The target was a TonB C-terminal domain-containing protein from unclassified Acidobacteriota.

Target sequence: MSIGYAQDAARKILKKVPVQYPLVLKTKGIGGTVRLKVFIKPDGSVRDTTVLGGSAILAESAQKSVSQWKFSPSSSETAMEISVLFDPAVKPEN

Starting binder sequence: SRRYELQLLKELKRYIQSVFRSFKERRRRRGGGPTAMEIKMEREYKMMLRSVNEEIEEMERKIRS

Folding the sequences together gives this model.
Amino acid sequence: MSIGYAQDAARKILKKVPVQYPLVLKTKGIGGTVRLKVFIKPDGSVRDTTVLGGSAILAESAQKSVSQWKFSPSSSETAMEISVLFDPAVKPEN
Amino acid sequence: SRRYELQLLKELKRYIQSVFRSFKERRRRRGGGPTAMEIKMEREYKMMLRSVNEEIEEMERKIRS
């Protein structure tokens, strides 16, 4: 997998929808890290994401997938930073 | 081959246009004035479109010669 993730809050990731690396971007060697702020509802679903940094063109793919993730429940809405790595050199396995 | 590279450039252009459209729609739904990050991202989209259009034109010239 050419995509990596980081977690910086108490909420645990219960379901990860794979982030898709658009083939045209990978073939052209366009990669990097996208940093997202993820707003997580009490039930664990994602309410919204915002881009904190990284390439605009990669951010769309990261946001689409992370918006479908599920996190552990909490008594209140929380936010956390998630980093998504797009590495064009990583083989498309699994 | 030059034709394969041209195909890739056109695919890249279509992808950039698609994500730029999504970016604009997301900003419209949020409302308010643009944030500093949104200004930077819009500039990046515009620069990428300019660059890919120039590359397509150059490749088309090479194929026709």

All structures and binding effects here are computed rather than measured, and would need confirming by experiment.

The first candidate was L12A, in the binder's first helix, where the leucine rested against the target's I30. With L12A in place, predicted binding fell sharply. The alanine could not be placed on the target with any confidence. A lone methyl group was probably too small to fill this hydrophobic spot, and the starting design remained the parent sequence.

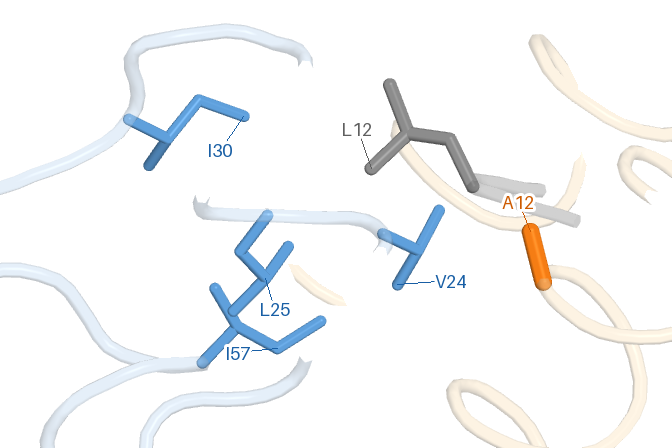
L12A beside the target's V24, L25, I30 and I57, with the old side chain in gray, the new one in orange and target residues in blue. The close-ups each come from a single predicted structure, whose polar contacts are dashed; the text goes by what most predictions agree on, which may be fewer bonds.

Next came E5D/R26I, both in the first helix. E5 had no stable contact with the target, while R26 formed a salt bridge with its E60 and a hydrogen bond to its Q63. Modelled binding after the pair deteriorated badly, and both were dropped. Neither new residue held a contact, and the binder's E44 no longer lay against the target's A56. Losing the charge pair was the likelier cause, though the substitutions were not tested separately.

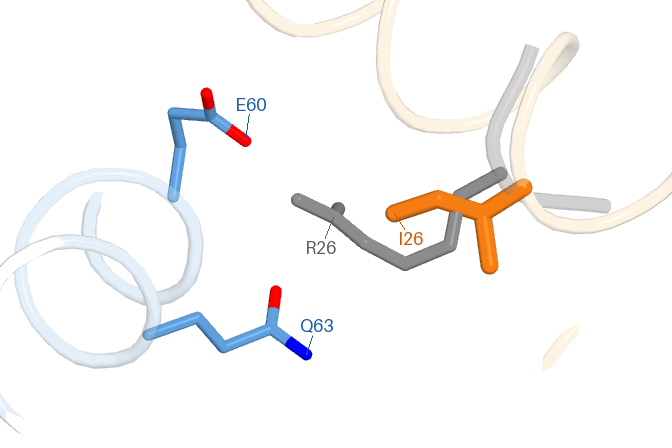
R26I with the target's E60 and Q63.

L12V returned to the leucine that met the target's I30. The outcome was a predicted loss of binding, so the leucine stayed. Valine touched the target's V24 and K28 instead, and the binder's M37 picked up the target's L52. Together with the milder penalty than alanine had drawn, this suggested that position 12 needed hydrophobic bulk and reach.

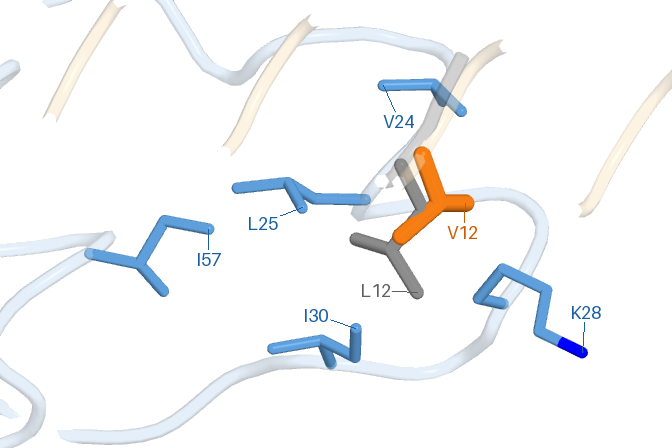
L12V among the target's V24, L25, K28, I30 and I57.

Y4F/E11L changed a tyrosine that grazed the target's T27 and a glutamate that leaned on its V24. The pair seemed not to matter for computed binding and was not kept. F4 made no lasting contact, and L11 met V24 just as the glutamate had. A greasier neighbor for that valine apparently offered little.

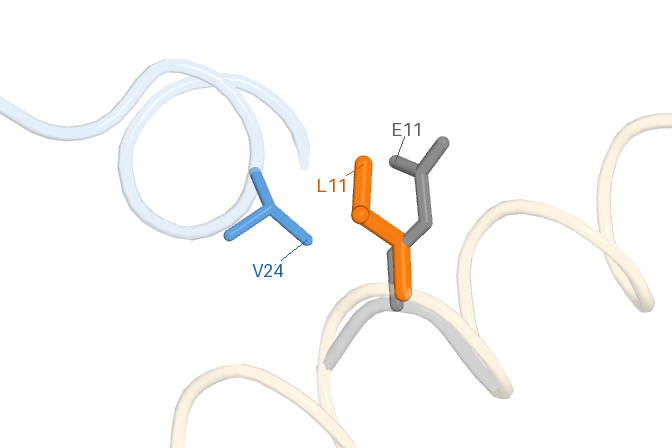
E11L next to the target's V24.

L9V/I16V shortened two side chains in the first helix, L9 at the fringe of the target's K28 and I16 against its I57. In the prediction this looked binding-neutral, and the parent sequence stood. V9 lost its light contact and V16 only brushed I57, hinting that neither contact bore much load.

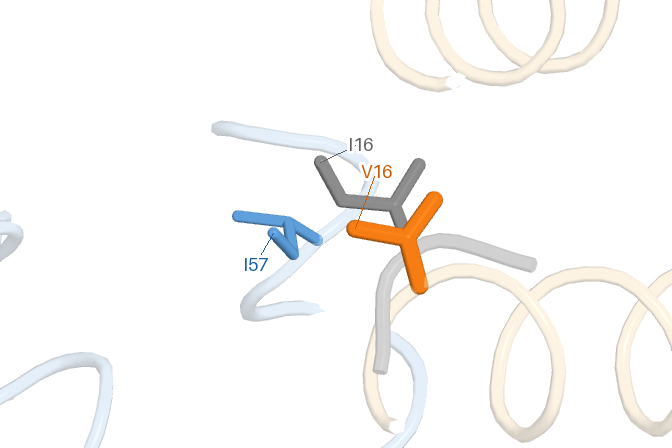
I16V and the target's I57.

Y45F removed a hydroxyl in the binder's second helix, where the tyrosine sat against the target's A56 and hydrogen-bonded to its backbone. In the Y45F variant, the predicted interaction was strengthened. Phenylalanine gave up the hydrogen bond but touched both A56 and I57, and the binder's V19 now reached I57 too. A purely nonpolar ring probably settled better onto this hydrophobic patch. The variant became the parent sequence.

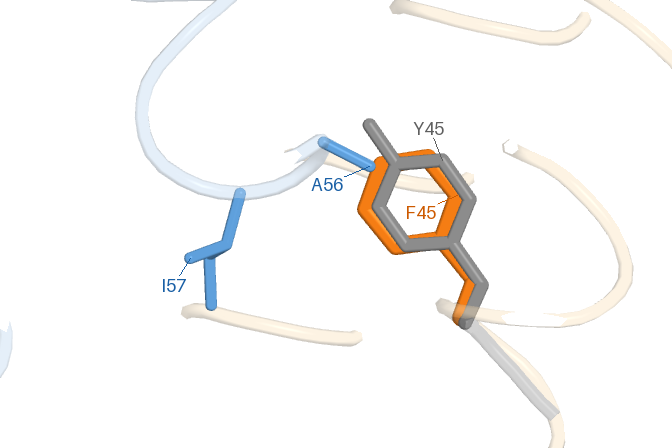
Y45F with the target's A56 and I57.

I16L swapped the isoleucine lying against the target's I57 for its isomer. With leucine there, modelled binding fell, and the substitution was discarded. L16 still touched I57, but the binder's V19 no longer did. Leucine's different branching may have disturbed the packing nearby.

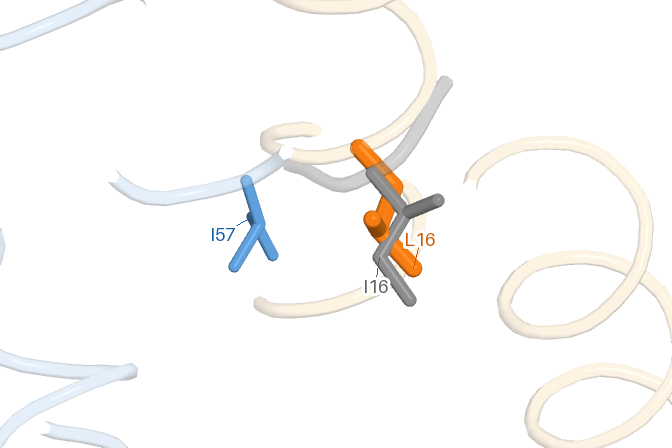
I16L facing the target's I57.

V19A/M41Q made a substitution in each helix. V19 had contacted the target's I57 and E60, and M41 its V51 and A56. Predicted binding of the target improved, and both substitutions entered the parent sequence. A19 kept only E60, Q41 retained the methionine's partners, and the binder's S22 gained a hydrogen bond to E60. A smaller residue at 19 may have let the helix settle closer, but neither substitution could be credited alone.

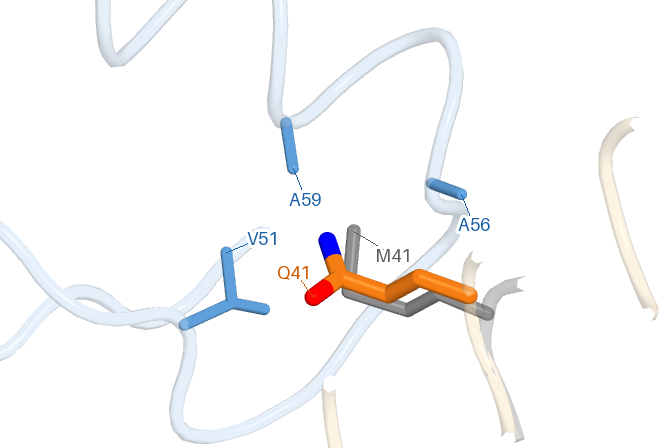
M41Q near the target's V51, A56 and A59.

F45K put a positive charge in place of the ring covering the target's A56 and I57. The result was a large loss of computed binding, and F45 stayed. Lysine touched A56 and formed a salt bridge with the target's E60, but left I57. The binder's Y15 gained a hydrogen bond to the I57 backbone and lost the target's V24. The new polar contacts apparently could not replace a ring on a nonpolar surface.

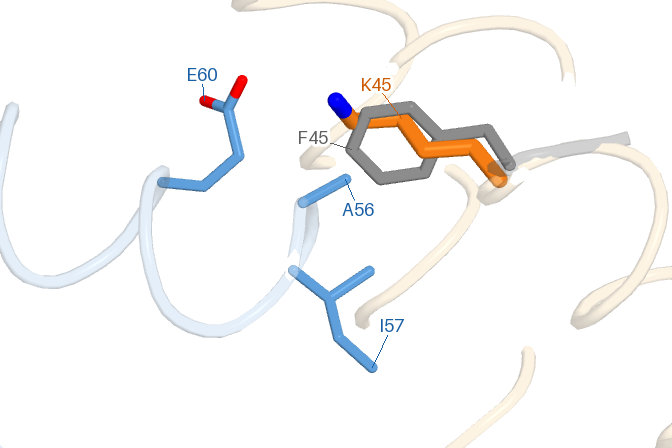
F45K with the target's A56, I57 and E60.

I16S replaced the isoleucine next to the target's I57 with a small polar residue. It appeared to make no difference to predicted binding and was not adopted. Serine only skimmed I57, again suggesting that close packing from position 16 was dispensable.

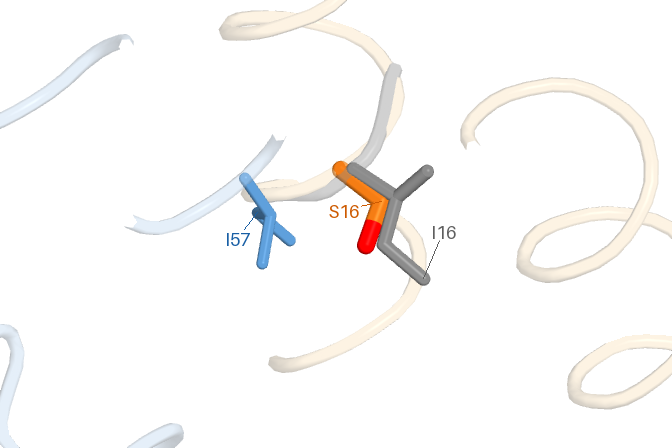
I16S beside the target's I57.

In L9V/E44K, the leucine had lightly touched the target's K28, while the second-helix glutamate lay against its A56 and hydrogen-bonded to that residue's backbone. The combination seemed to hurt modelled binding and was dropped. V9 still grazed K28, but K44 found no stable partner. The binder's M37 also lost the target's V51, while Y15 gained a hydrogen bond to the target's I57 backbone. L9V had been tolerated in an earlier pair, so suspicion fell on E44K, since lysine cannot accept a hydrogen bond as glutamate does.

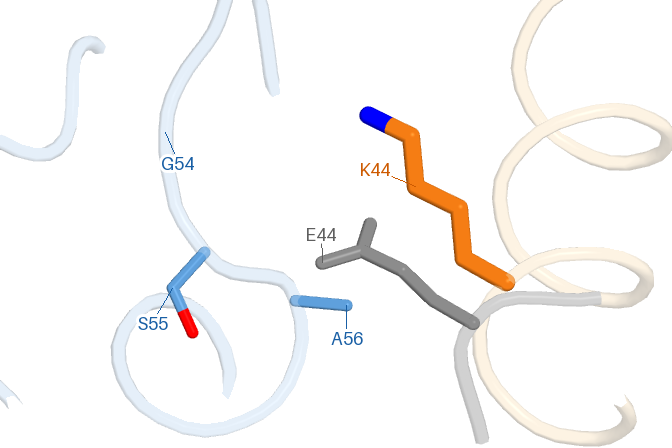
E44K near the target's G54, S55 and A56.

F23L altered a first-helix ring that rested on the target's E60. In this variant, the computed interaction was weakened, so the phenylalanine remained. Leucine made no consistent contact, perhaps because it lacked a flat face to lay along the glutamate's side chain.

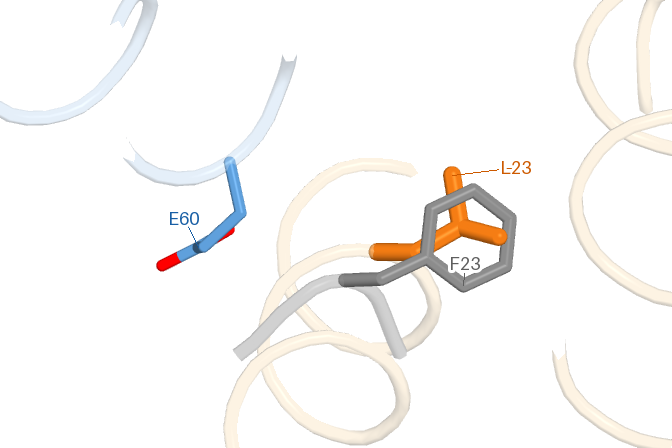
F23L and the target's E60.

I16Q tried a longer polar residue where isoleucine met the target's I57. With glutamine in place, predicted binding stayed level and the parent sequence was unchanged. Q16 kept the I57 contact. The position evidently accepted varied chemistry, leaving leucine an exception that the contacts only partly explained.

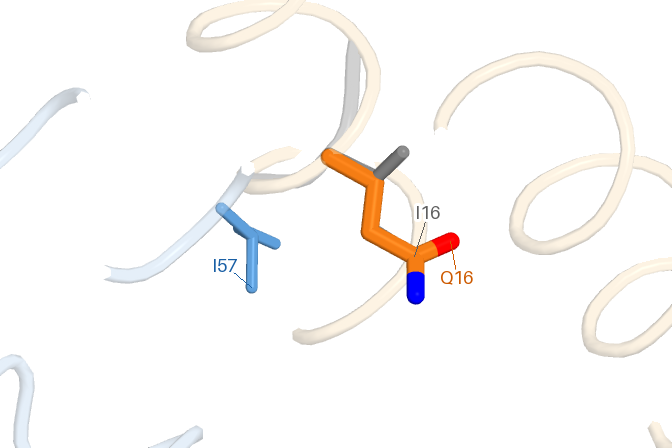
I16Q with the target's I57.

R26K changed the arginine that paired with the target's E60 and both touched and hydrogen-bonded to its Q63. Modelled binding remained comparable, and arginine was retained. Lysine kept the salt bridge and let go of Q63, while the binder's L12 gained the target's V24. Set beside the candidate carrying R26I, this pointed to the positive charge as the important feature.

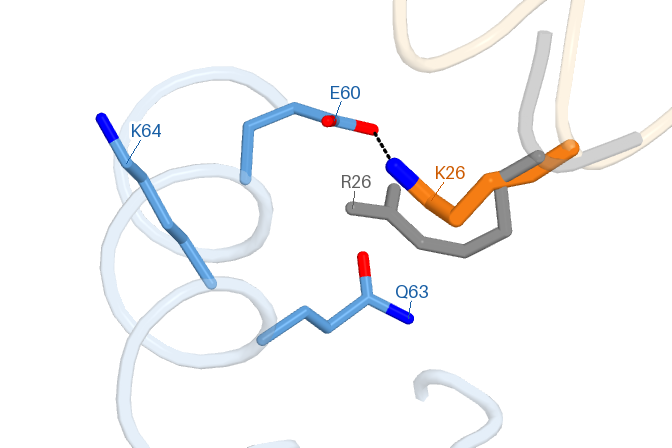
R26K among the target's E60, Q63 and K64.

F23H offered a smaller, more polar ring in place of the phenylalanine on the target's E60. The outcome was no real change in predicted binding, and it was not carried forward. Histidine made only a faint contact with E60. Its success relative to leucine fitted a preference for a flat aromatic side chain, though so slight a contact was thin evidence.

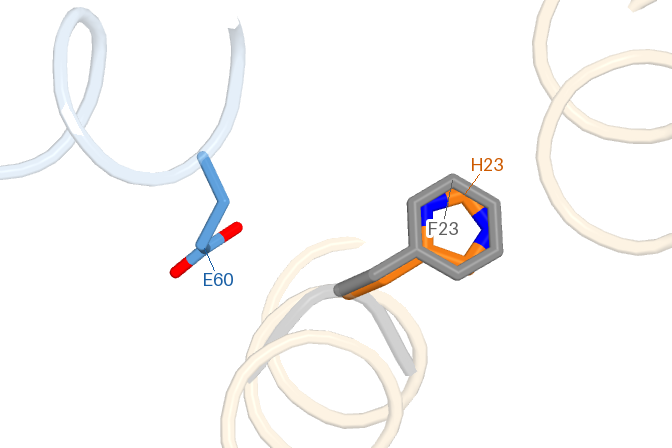
F23H next to the target's E60.

Y15V shrank a first-helix tyrosine that spanned the target's P22, V24, L25 and I57. This seemed to help computed binding, and the variant became the parent sequence. Valine kept P22, V24 and L25 but not I57. The binder's L12 gained V24, while its S22 lost the hydrogen bond to the target's E60. A compact side chain may have fitted this hydrophobic cluster with less crowding.

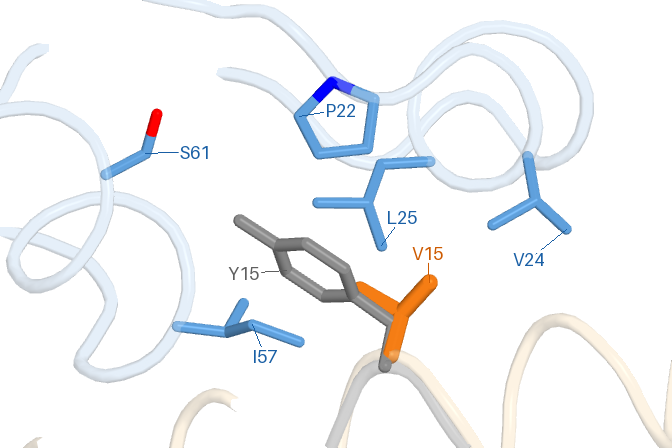
Y15V with the target's P22, V24, L25, I57 and S61.

E11D/S22F shortened the glutamate against the target's V24 and enlarged a serine at the edge of its E60. The pair looked neutral for predicted binding and was left out. D11 still touched V24, F22 only grazed E60, and the binder's V15 reached the target's I57. Both positions appeared tolerant, as residues on the rim of an interface often are.

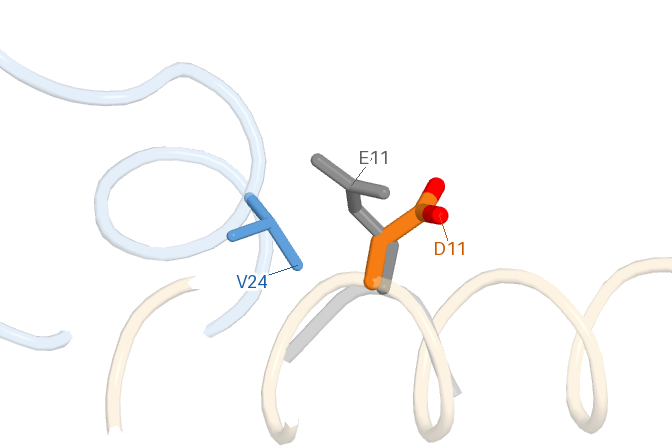
E11D beside the target's V24.

Q41S trimmed the second-helix glutamine that lay against the target's V51 and A56. In the Q41S variant, the modelled interaction was preserved, and the parent sequence stood. Serine retained only a light touch on A56, so a long side chain at 41 did not seem essential.

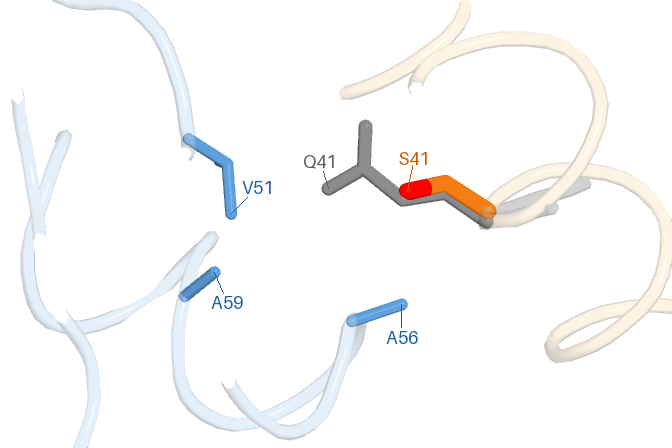
Q41S near the target's V51, A56 and A59.

The best design overall carried Y15V/V19A/M41Q/Y45F. It was predicted to bind far better than the starting design, with a confidently modelled interface.

Final binder sequence: SRRYELQLLKELKRVIQSAFRSFKERRRRRGGGPTAMEIKQEREFKMMLRSVNEEIEEMERKIRS

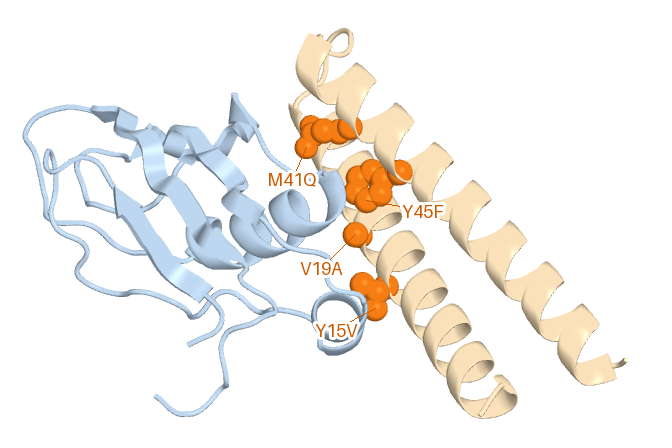
The final complex, with the target in pale blue, the binder in pale orange and side chains that differ from the start as orange spheres.

For this target, the predictions favored well-fitted nonpolar side chains on two hydrophobic patches. Around the target's P22, V24, L25 and I30, that meant a full-sized leucine at binder position 12 and a compact valine at 15. On the target's A56 and I57, it meant phenylalanine at 45, with the binder's M48 also touching I57. Alanine at 19 and glutamine at 41 were favored as a pair.

Around the target's E60, the models preferred a positive residue at binder position 26 and an aromatic ring at 23. They also appeared to favor a glutamate at 44 to hydrogen-bond with the target's A56 backbone. The binder's R30 added a salt bridge to the target's D48 and a hydrogen bond to its T49 backbone, though it was never varied. Binder positions 11, 16, 22 and 41 allowed some latitude.

The predictions argued against shrinking the binder's L12, placing leucine at 16 or 23, or putting lysine at 45, even for a new salt bridge. Less certainly, because each came with a second substitution, they also counted against removing the charge at 26 or reversing it at 44.